Side-chain recognition between a minibinder and FliS

The target is the flagellar export chaperone FliS from Oscillospiraceae.

Target sequence: MNPYQKYMQQSVTTMTPGQLLIALYDKAITEINKAIIFIEEKDIPRAHNSIMRVSDIVDALDAHLKVKYEISDNLAALYQYFRERLVQANVKKDPEILKEILPMITDLRDAFFEANKLVK

Starting binder sequence: MSLLSRLIVEALKVAKEGSEEAEEKFEKLYEKALEEGDKYAAAAVQLVFTMKALGNKEDYEEFEELYKKL

Predicted complex (target, then binder):
Amino acid sequence: MNPYQKYMQQSVTTMTPGQLLIALYDKAITEINKAIIFIEEKDIPRAHNSIMRVSDIVDALDAHLKVKYEISDNLAALYQYFRERLVQANVKKDPEILKEILPMITDLRDAFFEANKLVK
Amino acid sequence: MSLLSRLIVEALKVAKEGSEEAEEKFEKLYEKALEEGDKYAAAAVQLVFTMKALGNKEDYEEFEELYKKL
């Protein structure tokens, strides 16, 4: 393992659970923006890869949902909606679908980020 | 502070403290958010409890490996 890889590995392993979730959301936002650009440039392979990265994040978040409260029918619906919209965006190469879900994901990230700062 | 942000803060307190007082305050805010049709309320709460679940080493490492891979 070269020193560069070792350094990156050490940096990732120091994140709190909240920081890790925020980092995953930030990555999803980045990949959505990249996918929009790649679609507009007609770079279909790169658009596919970026959309799949977002789908992987959504799948992981959806797959590990456990709640103390049985309150999450609406949450399951929201992540399922994201998953379905991402499939359609990828099939149709439609950037407007990505532009629809981007602010929803951003709003969740921002609200979580601000709240996480307030509660230490 | 928005209702969504307040709801997340109270959910974080429940996840961290677990007191009956924190749970009661959170539940009141959650019911208010649902009455107002807040489409993000359930998602916000679930994120907090997902964060708590990531205290499990196996789940944390799975998410960490995903992040490194991207």

All structures and binding effects described here are model predictions, and experiments might show otherwise.

1. For the binder's Tyr40→Gly/Gln46→Arg/Leu47→Tyr variant, predicted affinity falls sharply relative to the starting design, the initial baseline. All three positions lie on helix 3. Originally, Tyr40 lies against target Met104 and Leu108 and hydrogen-bonds to Asp107, Gln46 meets target Leu65 and Leu75, and Leu47 touches target Tyr25 and Phe112. The candidate cannot be placed reliably. Removing the Tyr40 ring is one plausible cost, but the substitutions cannot be separated.

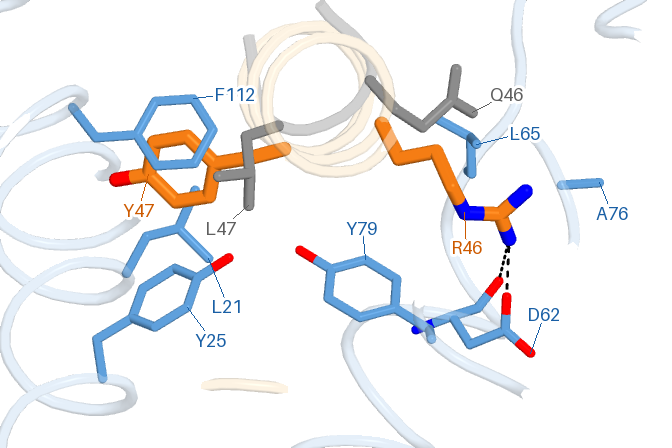
Gln46→Arg and Leu47→Tyr near target Tyr25, Leu65 and Phe112, with old side chains gray, new ones orange and target residues blue. Throughout, dashed lines are the polar contacts of just the one model drawn; a bond that most other predictions lack is treated as absent in the text.

2. The Tyr40→Met/Ala43→Leu/Leu54→Lys substitutions greatly reduce predicted affinity. In the baseline, the small Ala43 sits against target Leu108, while Leu54, farther along helix 3, covers target Pro17 and Leu21. No dependable binding arrangement emerges. Loss of the tyrosine hydrogen bond, crowding at position 43 and a charge beside nonpolar surface could each contribute.

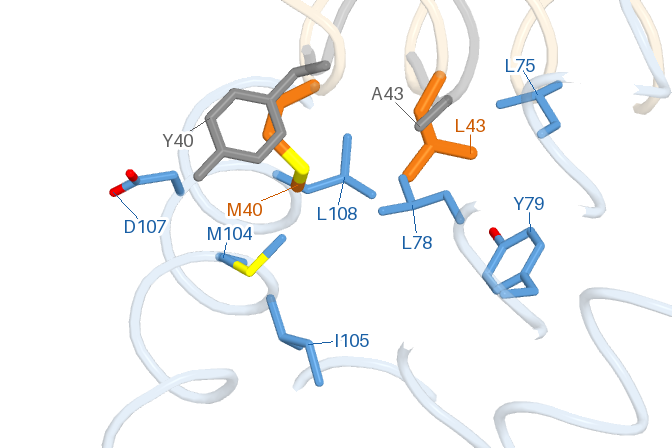
Ala43→Leu and Tyr40→Met beside target Leu78, Met104, Asp107 and Leu108.

3. Ile8→Lys/Tyr30→Met pushes modelled binding steeply downward. Ile8 on helix 1 normally rests on target Ala111, Phe112 and Ala115, and Tyr30 on helix 2 meets target Ile71. The candidate's placement is uncertain. Lysine seems poorly suited to a patch that offers its charge no partner, although the lost ring may also matter.

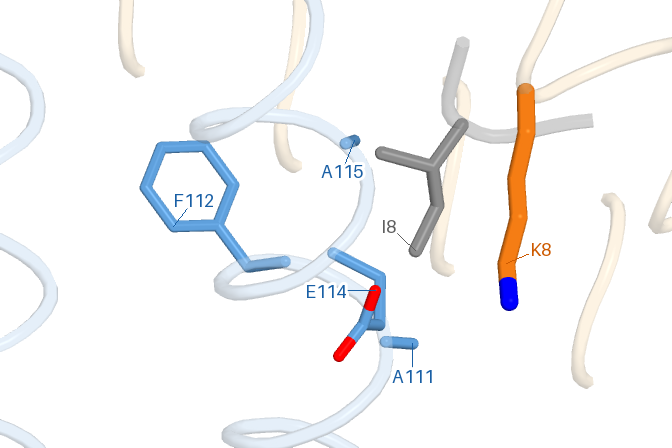
Ile8→Lys with target Ala111, Phe112, Glu114 and Ala115.

4. For the Ser5→Val variant, predicted affinity rises greatly. Serine on helix 1 only grazes target Ala111 and Ala115, whereas valine fits against both. Alanines present little more than methyl groups, so a branched nonpolar side chain probably covers them better than a small hydroxyl-bearing one. This candidate becomes the baseline.

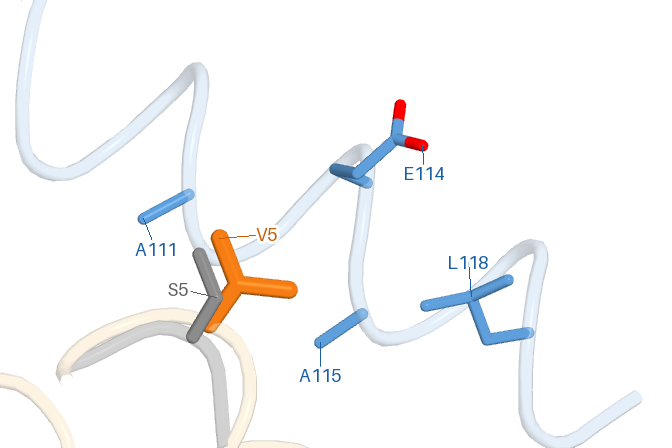
Ser5→Val facing target Ala111, Glu114, Ala115 and Leu118.

5. The Val5→Ile/Ala53→Glu pair is roughly neutral with respect to predicted affinity. Isoleucine touches the same target alanines as valine. Glu53 on helix 3 reaches target Lys66, where alanine had no consistent partner, while binder Ala42 loses target Leu75. The larger side chains bring no evident net benefit, and neither is kept.

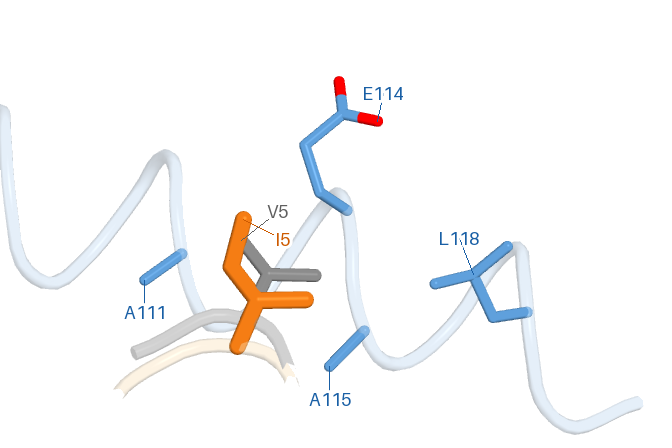
Val5→Ile near target Ala111 and Ala115.

6. Leu12→Met/Ala42→Pro/Leu66→Phe moves computed binding upward. Met12 on helix 1 retains target Ala115, Asn116 and Val119 and adds Phe112. Pro42 on helix 3 meets target Leu75, as alanine did. Phe66 on helix 4 extends from target Leu24 and Ile57 to Asp56 and Ala60. Broader packing may outweigh losses elsewhere, including the backbone hydrogen bond from binder Leu70 to target Lys27, but no single substitution can take the credit. All three enter the baseline.

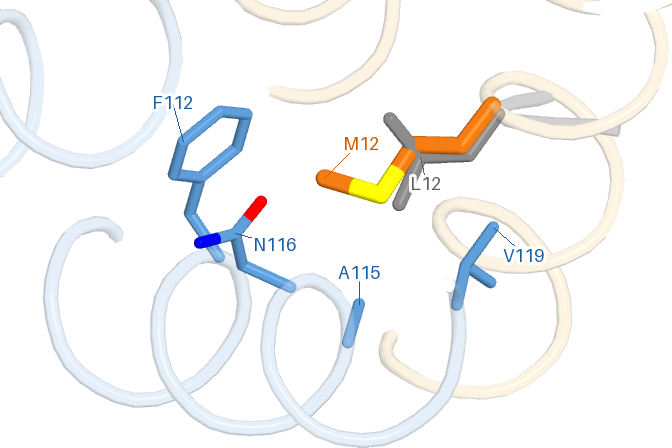
Leu12→Met among target Phe112, Ala115, Asn116 and Val119.

7. For the Gln46→Lys/Leu47→Thr/Tyr60→Arg variant, predicted affinity stays about level. Lys46 forms salt bridges with target Asp62 and Asp73 but gives up glutamine's contacts with Leu65, Leu75 and Tyr79. Thr47 leaves target Tyr25 and hydrogen-bonds to Tyr79 and the Leu61 backbone. On helix 4, Arg60 bonds to the target backbone at Val12 and Met15, without tyrosine's packing against Met15, Pro17 and Leu20. Polar gains appear to balance packing losses, and the baseline stands.

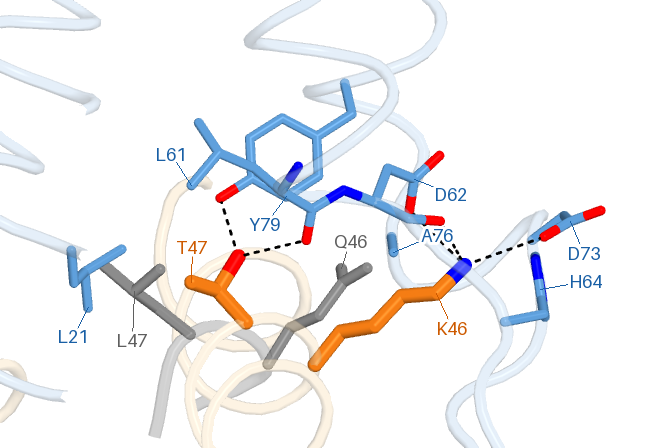
Gln46→Lys and Leu47→Thr with target Leu61, Asp62, Asp73 and Tyr79.

8. The Met1→Phe/Leu4→Pro/Tyr67→Ile substitutions strongly reduce expected affinity. The binder's first residue still meets target Leu118, but Pro4 largely withdraws from target Ala111 and may disturb helix 1. On helix 4, Ile67 keeps target Leu20 and Leu24 without reaching Met15 or Ala23 as tyrosine does. Binder Tyr40 also loses its hydrogen bond to target Asp107, so the cost may be spread across several sites.

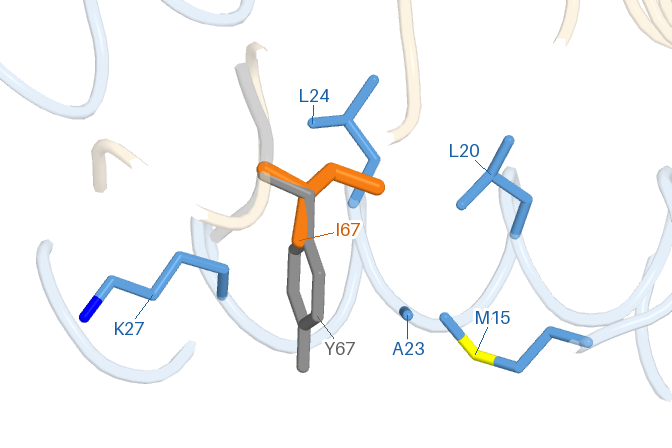
Tyr67→Ile beside target Met15, Leu20, Ala23 and Leu24.

9. Met12→Phe/Phe63→Met drives predicted binding far downward. Phe12 has the same partners as methionine, and Met63 on helix 4 adds target Leu20 and His64 to Leu24 and Ala60. Elsewhere, binder Pro42 loses target Leu75, and binder Gln46 its hydrogen bond to target Asp62. These contacts do not readily explain so large a decline.

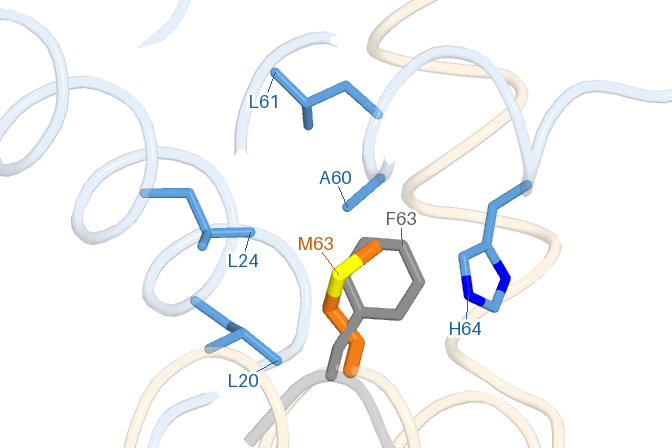
Phe63→Met near target Leu20, Leu24, Ala60 and His64.

10. For the Ala43→Lys variant, computed affinity falls sharply. Alanine fits against target Leu78 and Leu108. Lysine keeps the latter, touches target Tyr79 and forms a salt bridge with Asp62, while binder Tyr40 and Gln46 lose target Leu78 and Tyr79, respectively. A long, charged side chain probably disrupts this close-packed site more than an ion pair can repay.

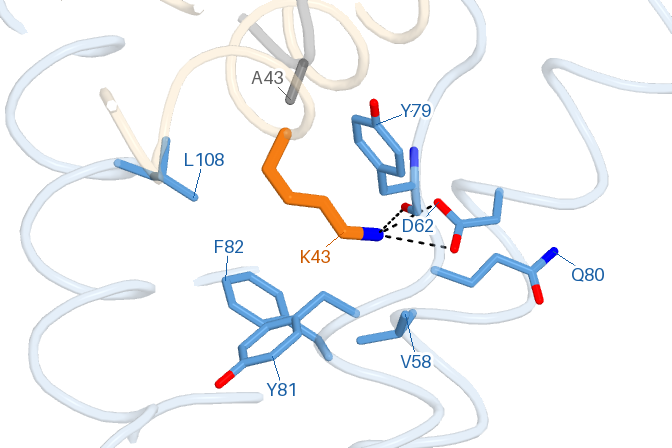
Ala43→Lys with target Asp62, Tyr79 and Leu108.

11. The Leu47→Asp substitution is essentially neutral for predicted affinity. Aspartate gives up target Leu21, stays against Tyr25 and Phe112, and hydrogen-bonds to Tyr25 and Tyr79. Binder Pro42 and Gln46 both lose target Leu75. The tyrosine hydroxyls plausibly compensate for bringing a carboxylate into otherwise nonpolar surroundings. The baseline keeps leucine.

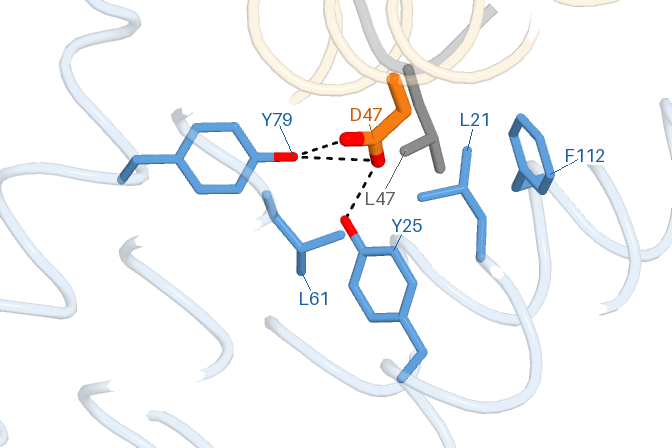
Leu47→Asp among target Leu21, Tyr25, Tyr79 and Phe112.

12. Val5→Ile/Val9→Ile/Gln46→Pro sends modelled binding steeply downward. Both isoleucines preserve the helix 1 contacts of the valines. Pro46 retains only target Tyr79, losing Leu65, Leu75 and the hydrogen bond to Asp62, and binder Pro42, Leu47 and Met51 also shed contacts. Proline lacks a backbone amide hydrogen, so distortion of helix 3 is a reasonable, though unisolated, explanation.

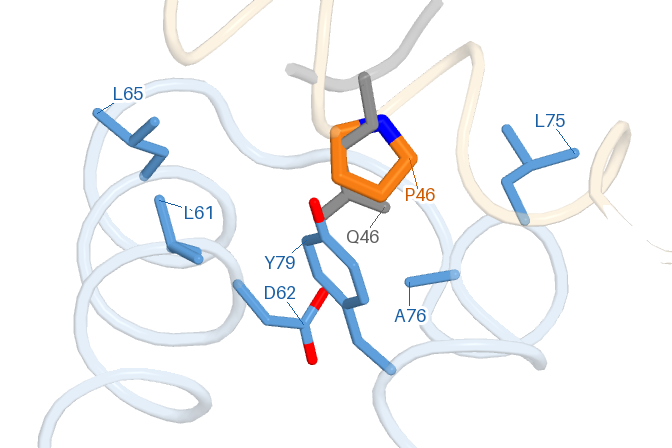
Gln46→Pro beside target Asp62, Leu65, Leu75 and Tyr79.

13. For the Lys39→Met/Asn56→Gln/Phe66→Tyr variant, predicted affinity falls. In the binder's loops, position 39 exchanges a glancing contact with target Leu78 for packing against Met104, and position 56 remains without a regular partner. Tyr66 keeps target Ala60 but loses Leu24, Asp56 and Ile57. Its added hydroxyl may be hard to accommodate on this largely nonpolar patch.

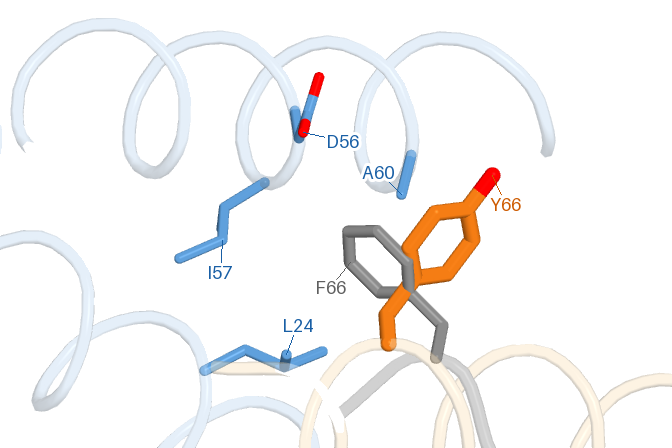
Phe66→Tyr with target Leu24, Asp56, Ile57 and Ala60.

14. The Leu47→Phe/Asn56→Thr/Phe66→Leu substitutions greatly reduce computed affinity. Phe47 holds target Phe112 but loses Leu21 and Tyr25, Thr56 makes no lasting contact, and Leu66 reaches only target Leu24. Binder Gln46 also loses its bond to target Asp62. Too much bulk at position 47 and too little at 66 would both fit the result.

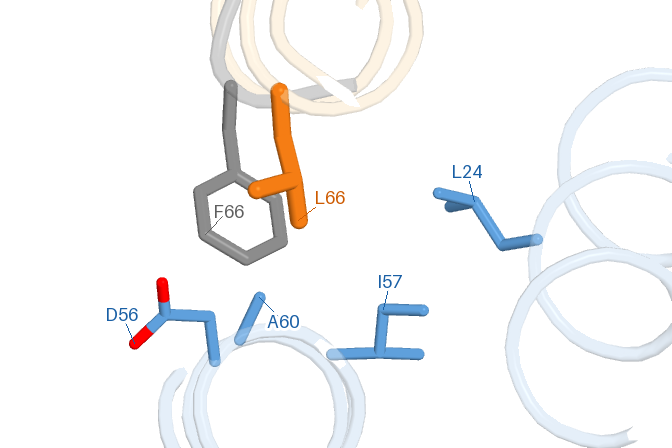
Phe66→Leu facing target Leu24, Asp56, Ile57 and Ala60.

15. Leu47→Asp/Phe63→Tyr pushes predicted binding upward. Asp47 again hydrogen-bonds to target Tyr25 and Tyr79. Tyr63 trades target Leu24 for Leu65, stays against Ala60 and gains a hydrogen bond to that residue's backbone. Because Asp47 alone is neutral in candidate 11, the gain appears to depend on Tyr63, by itself or in concert with the aspartate. Both join the baseline.

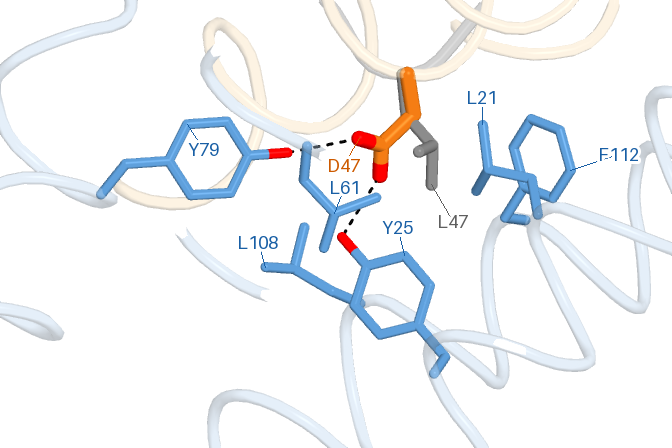
Leu47→Asp near target Tyr25, Tyr79, Leu108 and Phe112.

16. For the Val45→Ala variant, expected affinity falls sharply. Valine on helix 3 merely brushes target Ile71, and alanine has no consistent partner. Binder Thr50 also loses target Leu21. Such small contact changes scarcely account for the effect; valine may instead support the binder's own fold.

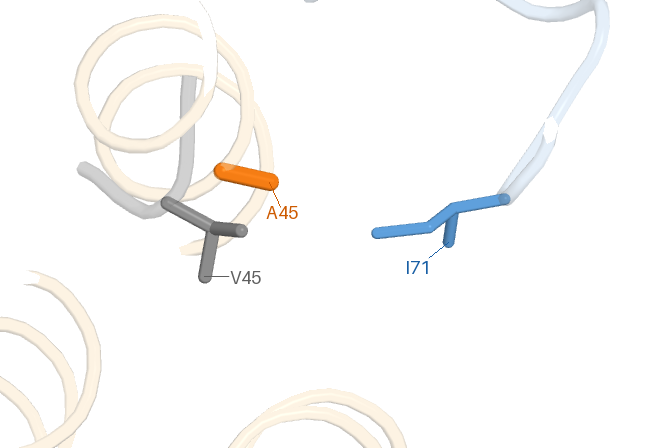
Val45→Ala beside target Ile71.

17. The Leu70→Arg substitution reduces predicted affinity. The binder's terminal leucine lies against target Lys27 and Ile57, whereas arginine offers only a hydrogen bond from its backbone to target Arg53. Although some contacts appear elsewhere, binder Phe66 loses target Leu24 and Ile57. Poorer packing and a positive charge near basic target residues are both plausible costs.

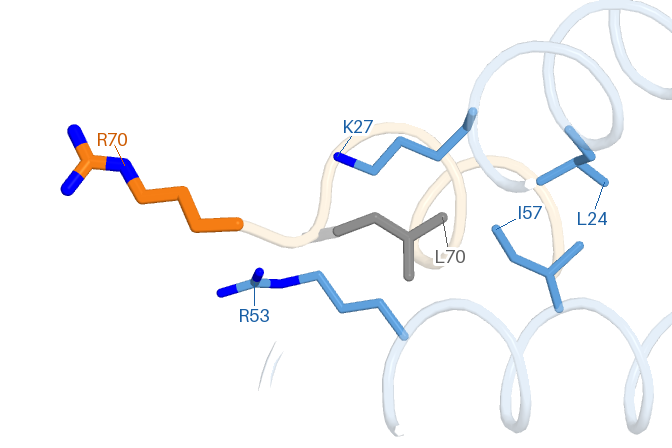
Leu70→Arg with target Leu24, Lys27, Arg53 and Ile57.

18. Ala44→Glu/Gln46→Arg pushes computed binding far downward. On the baseline's helix 3, Ala44 lies just within reach of target Leu108, and Gln46 rests on target Tyr79. The candidate has no trustworthy docked structure. Larger, charged side chains may not fit here, though the tolerated Lys46 of candidate 7 argues against blaming positive charge alone.

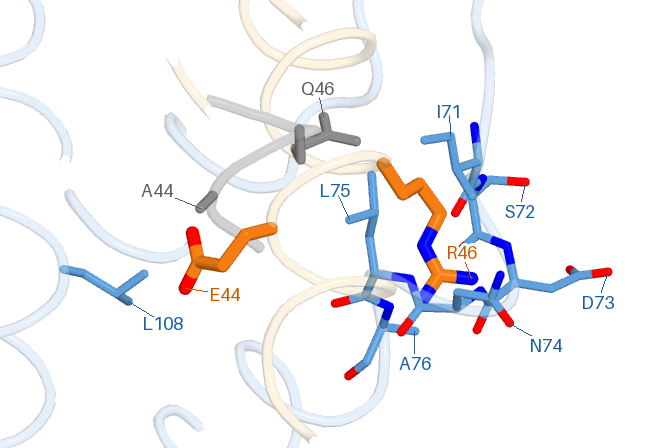
Gln46→Arg and Ala44→Glu superimposed on the earlier design's pose, near target Asp73, Leu75 and Leu108.

19. For the Ile8→Lys/Glu23→Asp variant, predicted affinity falls sharply. Baseline Ile8 covers target Ala111, Phe112 and Ala115, and Glu23 on helix 2 forms a salt bridge with target Lys68. The new contacts cannot be assigned with confidence. The parallel with candidate 3 casts suspicion on Lys8, but neither candidate isolates it, and the shorter aspartate could also weaken the ion pair.

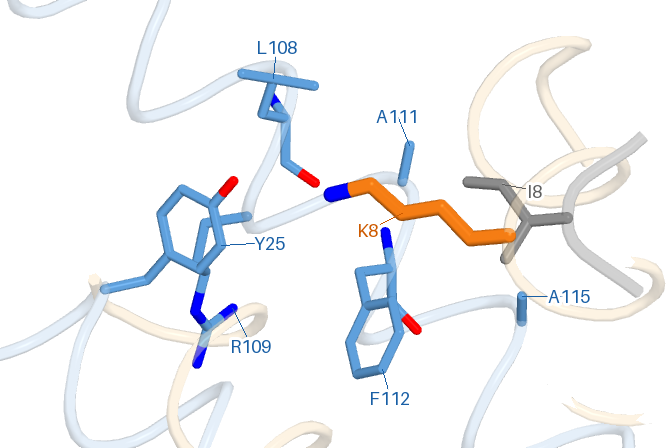
Ile8→Lys superimposed on the earlier design's pose, near target Ala111, Phe112 and Ala115.

The best design overall is candidate 15, which carries Ser5→Val/Leu12→Met/Ala42→Pro/Leu47→Asp/Phe63→Tyr/Leu66→Phe. Its interface is modelled with confidence, and it is predicted to bind far better than the starting design.

Final binder sequence: MSLLVRLIVEAMKVAKEGSEEAEEKFEKLYEKALEEGDKYAPAAVQDVFTMKALGNKEDYEEYEEFYKKL

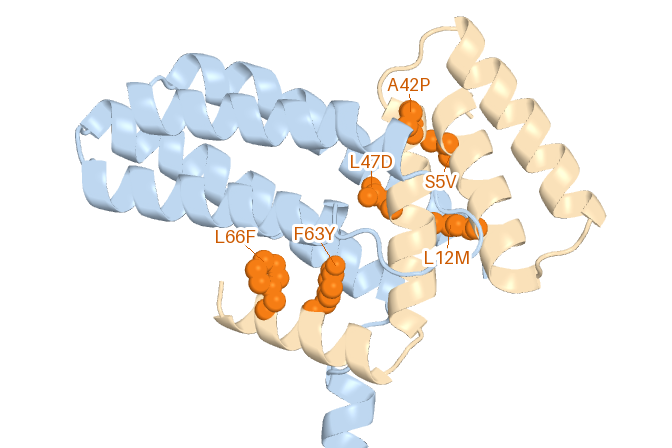
The final complex, with the target pale blue, the binder pale orange and side chains that differ from the start as orange spheres.

Against FliS, the predictions favor a broad nonpolar interface with a few well-placed hydrogen bonds. On binder helix 1, Val5, Ile8, Val9 and Met12 supply hydrophobic cover for the target surface from Ala111 to Val119, with the clearest evidence for valine over serine at position 5. On helix 3, the favored pattern is tyrosine at 40 to meet target Asp107, a small residue at 43 and valine at 45. Position 47 accepts leucine or a compact polar side chain that can bond to a target tyrosine. Toward the binder's end, the predictions favor aromatic rings at 60, 63, 66 and 67, with a hydroxyl at 63 (alongside Asp47) but apparently none at 66, followed by leucine at 70.

The predictions disfavor lysine at binder position 43, alanine at 45 and arginine at 70. Combined substitutions also suggest avoiding lysine at 8, proline at 4 or 46, arginine at 46 and aromatic bulk at 47. A new salt bridge or hydrogen bond is not in itself expected to improve binding when it displaces well-fitted packing.